The target is a DUF6911 family protein from Neisseriaceae.

Target sequence: MKNLNFGGYGILDSNERVQFPHFINPTREIIDEIVSKTVEYNRGLIGISINPEPDIGIFQLTVEYDSGNYLPLLSMYLDDGDTDIKNWIEPKNKGKNIDIGGYFYPCEFTTKNLQVIKNLLITFIEDSNLLIHIMK

Starting nanobody binder, numbered sequentially along its chain: QVQLQESGGGLVQSGGSLRLSCAASRNIRELNIVGWYRQAPGNQRELVASIARSGYTYYVDSVKGRFTISRDIAENTVYLQMNSLNPEDTAVYYCKGDVRSIFVADDYWGKGTQVTVSS

Modelled complex:
Amino acid sequence: MKNLNFGGYGILDSNERVQFPHFINPTREIIDEIVSKTVEYNRGLIGISINPEPDIGIFQLTVEYDSGNYLPLLSMYLDDGDTDIKNWIEPKNKGKNIDIGGYFYPCEFTTKNLQVIKNLLITFIEDSNLLIHIMK
Amino acid sequence: QVQLQESGGGLVQSGGSLRLSCAASRNIRELNIVGWYRQAPGNQRELVASIARSGYTYYVDSVKGRFTISRDIAENTVYLQMNSLNPEDTAVYYCKGDVRSIFVADDYWGKGTQVTVSS
């Protein structure tokens, strides 16, 4: 039996970490609420993972966020045991690296649009394999 | 507990090369070894190069074209190949790792390895 674990955390400007509730098989409404809640925090992470983890294929979608920039990462296991990661590509962001949680990424991997983030998480719940066509 | 260990530092002449390694003791799927920092005497620790979970690499301008970061997932090891070294590269080099999940946000640092470039 396969469940989807959804949750995450936010970190305030004070560096206090706030754990969000853990949800099993979240609804669209829960996704919407938690994504909207992230704007209250300076940085953090939200995500959905598959439990139990598959041996091969998609096992999670995580979204790290920092200062209003959201970095979605789709993770999957390859048949040789390696992990592959696909990125969101924001059409109009170019050239500049941006710091997300202490690591640098191309800004085109990030978005400020919360509706993009909500849609990616909802797609994961409904049919995660569609994300392979959306993310690169 | 996860531990990071750097190796490969040492003394080298200007223009020479060194290859640093950073390995984790276990848990390769949960731990991401993210890159290399360095600290020269009297200075703050600075990022040198990083490799994102996606494989995307970043380099500070002073090392671009000379340093290459790479990852061996099977060996749970991250490397920094340092070419065309100059005395300004002299520092203690630290690797950094993290665990990031919906439950955990932890950072890990190695003990550092000395790199000394003689003129």

Every structure here is a computed model, and every verdict on binding is a prediction rather than a measurement.

Problem: Say we engineer Y to A at position 56 and I to Y at position 102 into the binder. Is the prediction a gain, a loss or no real change in binding?

Solution: A large predicted loss. In the starting design, CDR2's Y56 hydrogen-bonds to target N97 and rests against target Y105, P106 and F109, while CDR3's I102 lies over target G7, G8 and G47. The candidate cannot be placed reliably. Alanine may cover too little, or tyrosine may crowd the glycine patch.

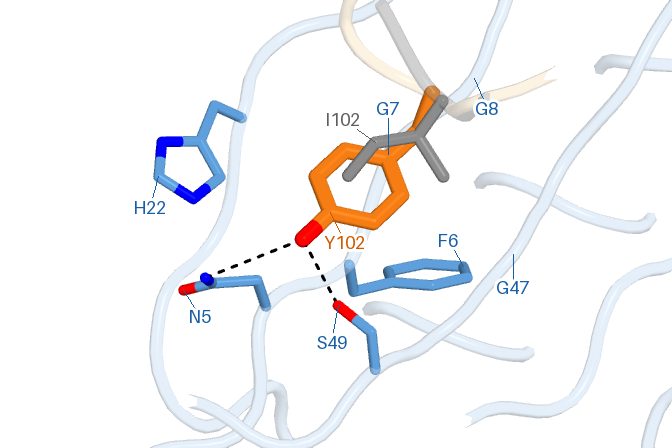
I to Y at position 102 near target G7, G8 and G47, with the old side chain gray, the new one orange and target residues blue. Here and below, any dashes link polar atoms that lie close in one sampled model; a bond that most other predictions lack is treated as absent in the text.

Problem: Predicted gain, loss or no change from I to V at position 33 and S to F at position 54?

Solution: A predicted gain. CDR1's V33 meets target Y103, whereas I33 has no stable partner. In CDR2, S54 reaches only target I85, but F54 also meets L73, Y105 and F109, a hydrophobic cluster that plausibly suits its ring. Binder R29 gains a salt bridge to target D82, though binder V34 and A52 lose contacts. Both swaps enter the working design and share the credit.

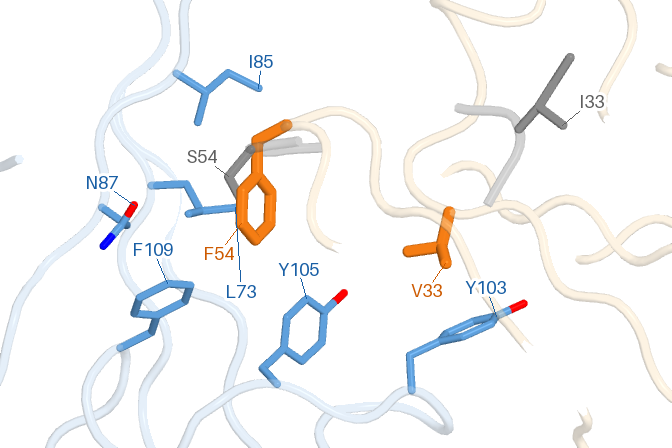
S to F at position 54 and I to V at position 33, with target L73, I85, Y103, Y105 and F109.

Problem: Would the variant with Y to N at position 58 and S to Q at position 101 be a stronger or weaker candidate for binding?

Solution: Much weaker, the model suggests. CDR2's Y58 lies against target N97 and F104, while CDR3's S101 only grazes target Y9 and L45. No trustworthy arrangement emerges for the candidate. Losing the aromatic face is a plausible cause, but the longer glutamine could also interfere.

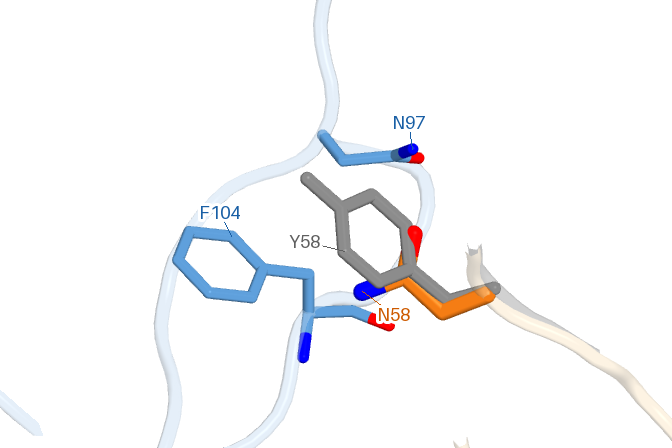
Y to N at position 58, laid onto the earlier design's pose, beside target N97 and F104.

Problem: Say we introduce S to N at position 50. Should we expect a gain, a loss or no real change?

Solution: A large predicted loss. Like serine, the asparagine in CDR2 touches target Y103, and it adds a hydrogen bond to the backbone of target F104. Binder R53, however, loses target I85. These contacts hardly explain so large a drop; perhaps the bigger side chain fits poorly.

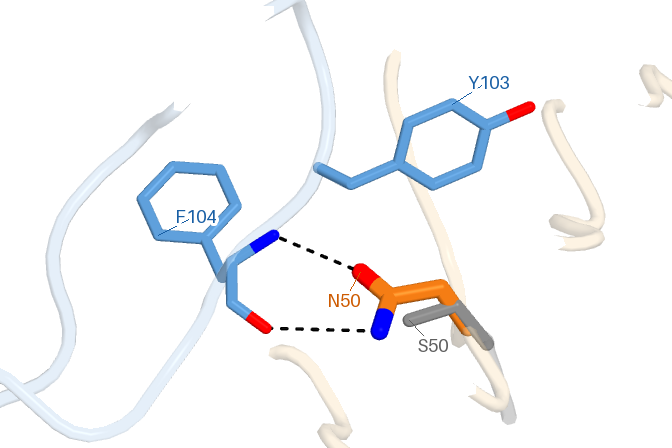
S to N at position 50, beside target Y103 and F104.

Problem: Gain, loss or no change in the model from I to M at position 102 and F to G at position 103?

Solution: A large modelled loss. These CDR3 residues normally make backbone hydrogen bonds to target Q19 and R17, with the binder's F103 ring against target H22. The candidate's placement is uncertain. Glycine removes that ring and may loosen the loop, though methionine's part cannot be separated out.

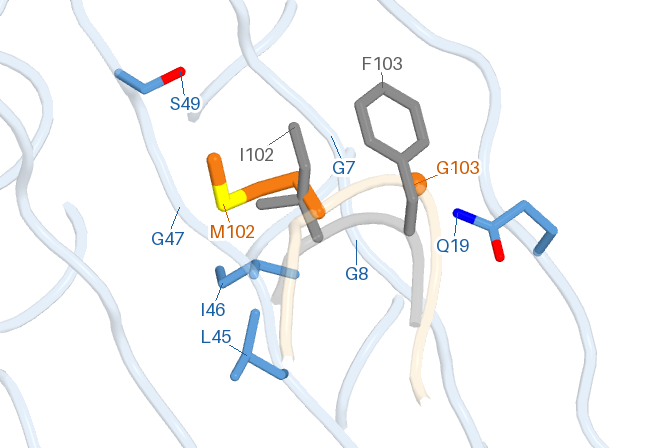
I to M at position 102 and F to G at position 103, with target G7, G8, Q19 and G47.

Problem: Would R to L at position 53 with F to W at position 103 make a stronger or weaker candidate?

Solution: Stronger, by prediction. CDR2's L53 keeps the arginine's contact with target I85, offering an uncharged partner to a hydrophobic residue. The broader ring of binder W103 adds target N5 while retaining H22 and the backbone bond to R17. The binder's framework Y37 also gains a hydrogen bond to target Y103. Either swap could be responsible, and both join the working design.

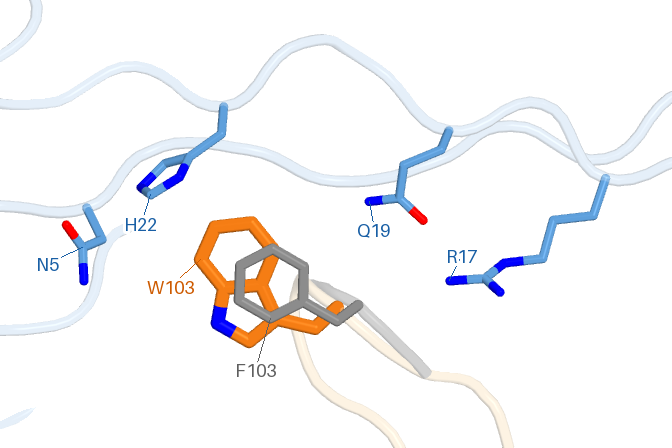
F to W at position 103, with target N5, R17, Q19 and H22.

Problem: Say we build in L to M at position 53 and D to E at position 98. Is a gain, a loss or no real change predicted?

Solution: No real change in predicted binding. Binder M53 still meets target I85, and CDR3's E98 touches and hydrogen-bonds to target Y103 just as aspartate does. Preserving the chemistry seems sufficient here. The working design keeps L53 and D98.

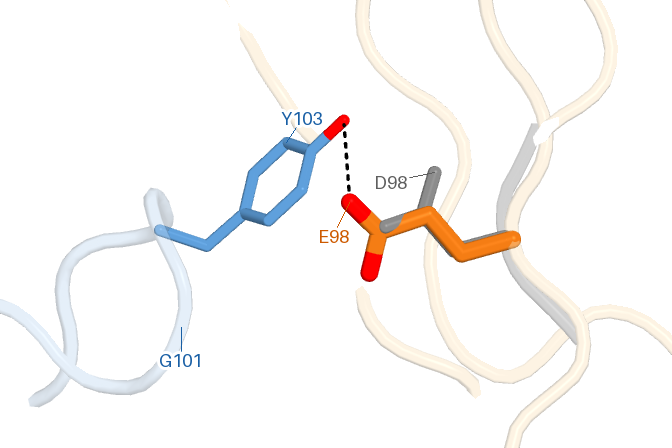
D to E at position 98, near target G101 and Y103.

Problem: Computed gain, loss or no change from A to Y at position 52 and Y to G at position 56?

Solution: A large computed loss. In CDR2, A52 only brushes target Y105, whereas Y52 presses against target Y103 and Y105 and hydrogen-bonds to the F104 backbone. But G56 gives up all of the tyrosine's contacts, and binder F54 loses target L73. The new ring apparently cannot replace the old one, and may itself displace its neighbours.

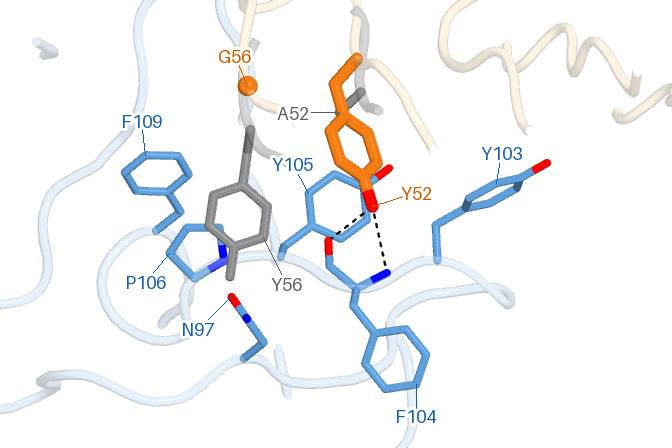
Y to G at position 56 and A to Y at position 52, with target N97, Y103, F104, Y105, P106 and F109.

Problem: Would the variant with V to Y at position 104 be a stronger or weaker candidate?

Solution: Neither; the model finds it about equivalent. Valine and tyrosine at this CDR3 position both merely skim target Y9 and R17, so the extra bulk seems to find little use. Binder I102 loses target N5 and binder A105 loses target Y9, without evident cost. The working design retains valine.

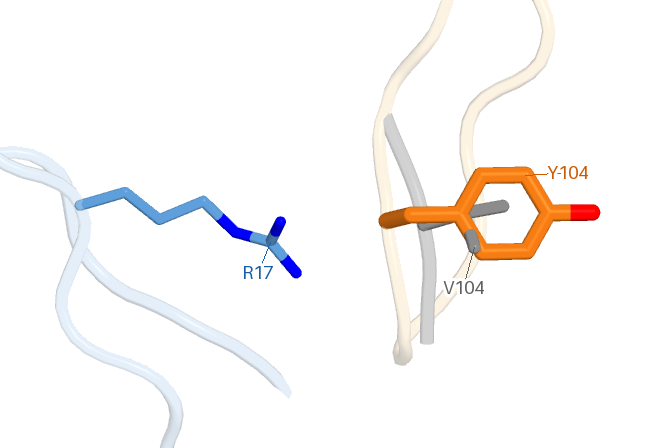
V to Y at position 104, near target R17.

Problem: Say we make V to I at position 33 and Y to D at position 56. Do we expect a gain, a loss or no real change?

Solution: A large predicted loss. Binder V33 normally touches target Y103, and binder Y56 covers target Y105, P106 and F109, but this candidate has no dependable modelled fit. A short, charged aspartate probably suits that largely nonpolar surface poorly, although the return to isoleucine may contribute.

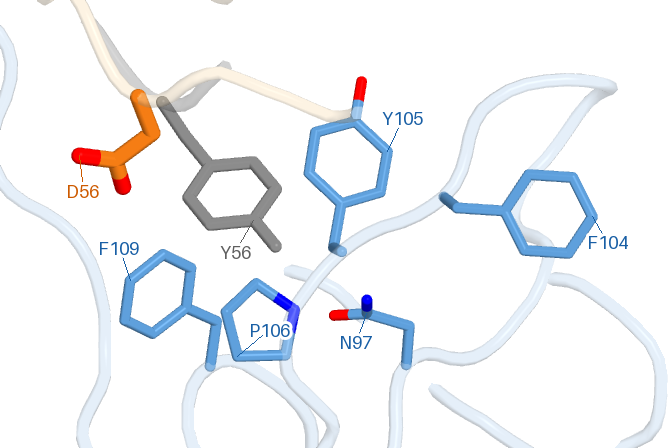
Y to D at position 56, laid onto the earlier design's pose, with target N97, Y105, P106 and F109.

Problem: Predicted gain, loss or no change from Y to H at position 56 and W to F at position 103?

Solution: A predicted loss. Binder H56 keeps target P106 but loses Y105, F109 and the hydrogen bond to N97. Binder F103 retains target H22 and R17 but lets go of N5. Both smaller rings cover less surface. The drop is milder than with alanine, glycine or aspartate at 56, hinting that a ring helps, though the accompanying swaps differ.

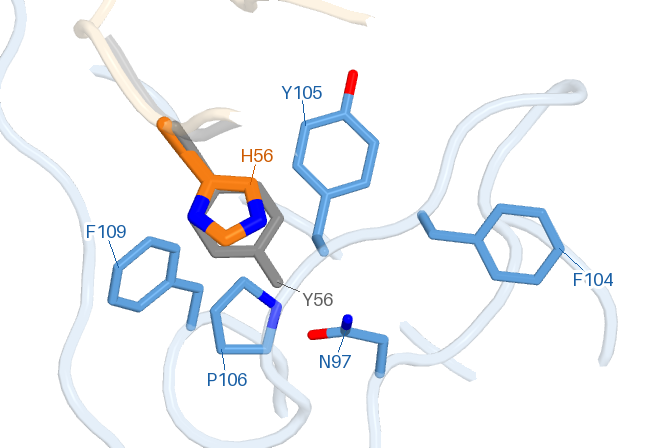
Y to H at position 56, with target N97, Y105, P106 and F109.

Problem: Would S to T at position 101 give a stronger or weaker candidate?

Solution: Stronger, according to the model. Threonine, like serine, makes only glancing contact with target Y9 and L45, while binder F54, in another loop, picks up target N87. The local contacts do not explain the gain; a small branched side chain might steady CDR3. T101 goes into the working design.

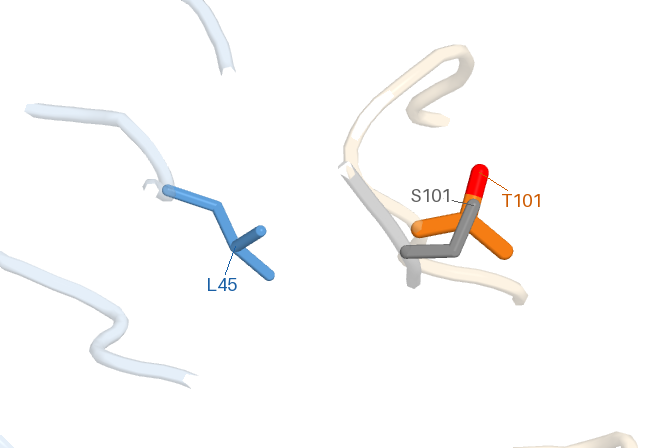
S to T at position 101, near target L45.

Problem: Say we engineer in G to F at position 35 and D to M at position 98. Is the forecast a gain, a loss or no real change?

Solution: A large predicted loss. CDR1's F35 leans on target Y103, which glycine scarcely reaches, but binder M98 lacks aspartate's hydrogen bond to that tyrosine. Binder Y37 loses its bond to it too, and binder L47 and F54 lose target F104 and L73, respectively. Despite new contacts elsewhere, crowding or the missing carboxylate appears to unsettle the site.

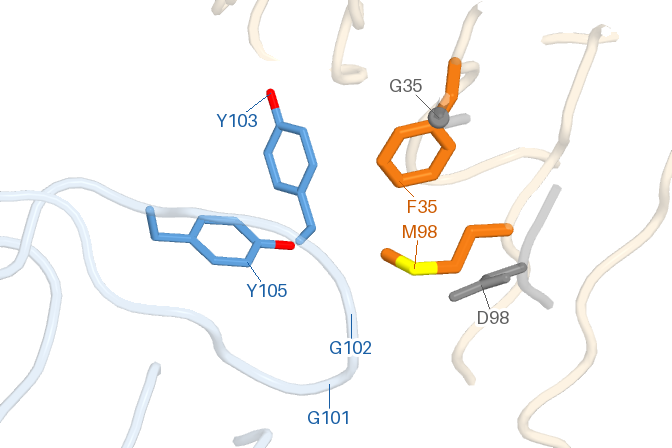
D to M at position 98 and G to F at position 35, with target G101, G102, Y103 and Y105.

Problem: Modelled gain, loss or no change from V to E at position 99 and I to L at position 102?

Solution: A modelled gain. Neither residue at CDR3 position 99 makes lasting target contact. Binder L102 keeps target G7, G47 and the backbone bond to Q19, and adds I48. Binder W103 now reaches target G7, and framework L47 meets target Y103. Leucine's shape may suit the glycine patch, but its effect is not isolated. The working design takes both swaps.

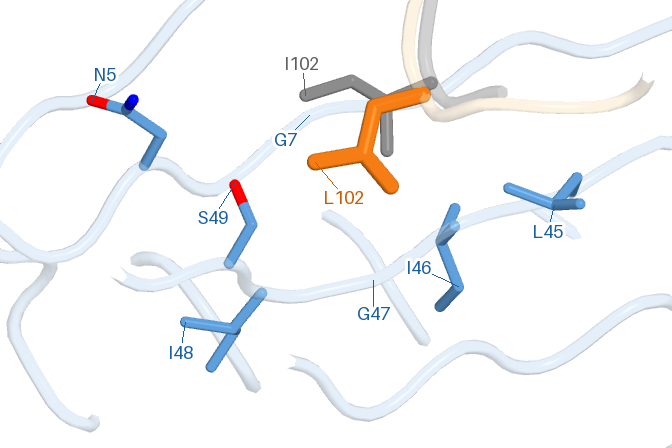
I to L at position 102, with target G7, G47 and I48.

Problem: Would the variant with V to T at position 33 and Y to D at position 58 be a stronger or weaker candidate?

Solution: Weaker, the prediction says. Binder T33 still touches target Y103, but D58 falls almost out of reach of target N97 and F104, and binder L47 also loses F104. As with asparagine at 58, the missing ring is a likely cause, though threonine's polarity may matter too.

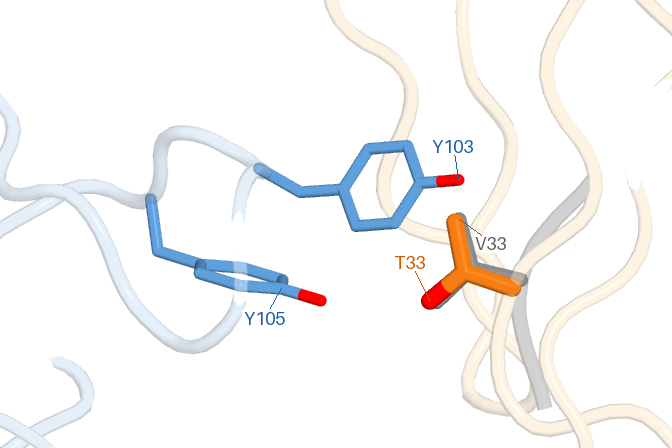
V to T at position 33, near target Y103 and Y105.

The best design overall carries V33, L53, F54, E99, T101, L102 and W103. It is predicted to bind far better than the start, with a confidently modelled interface.

Final sequence: QVQLQESGGGLVQSGGSLRLSCAASRNIRELNVVGWYRQAPGNQRELVASIALFGYTYYVDSVKGRFTISRDIAENTVYLQMNSLNPEDTAVYYCKGDERTLWVADDYWGKGTQVTVSS

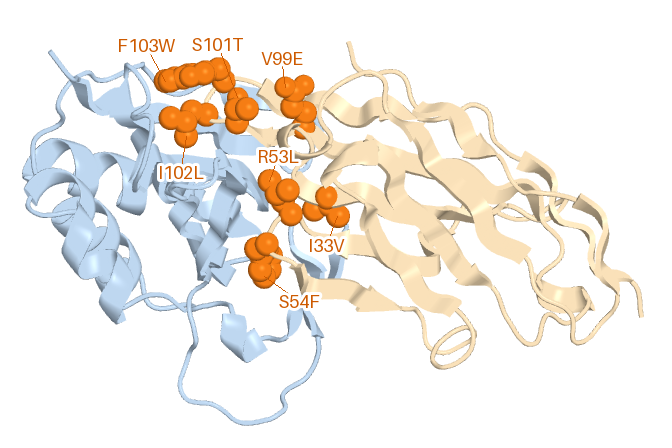
The whole final complex, with the target pale blue, the binder pale orange and side chains that differ from the start as orange spheres.

For this target, the predictions favor aromatic binder residues at 54, 56 and 58, covering target L73, I85, F104, Y105, P106 and F109, with leucine or methionine at 53 beside target I85. Around target Y103, they favor compact V33 and S50, hydrophobic L47, and hydrogen bonds from Y37 and an acidic residue at 98. In CDR3, they favor T101, L102 over the target's glycines and W103 against target H22, with backbone bonds to target Q19 and R17 intact. Binder R29 adds a salt bridge to target D82.

The predictions argue against shrinking the binder's rings at 56, 58 or 103, adding bulk at 35, 50 or 52, putting tyrosine or methionine at 102, and removing the acid at 98. Of these warnings, only asparagine at 50 rests on a single swap; the rest are inferred from pairs.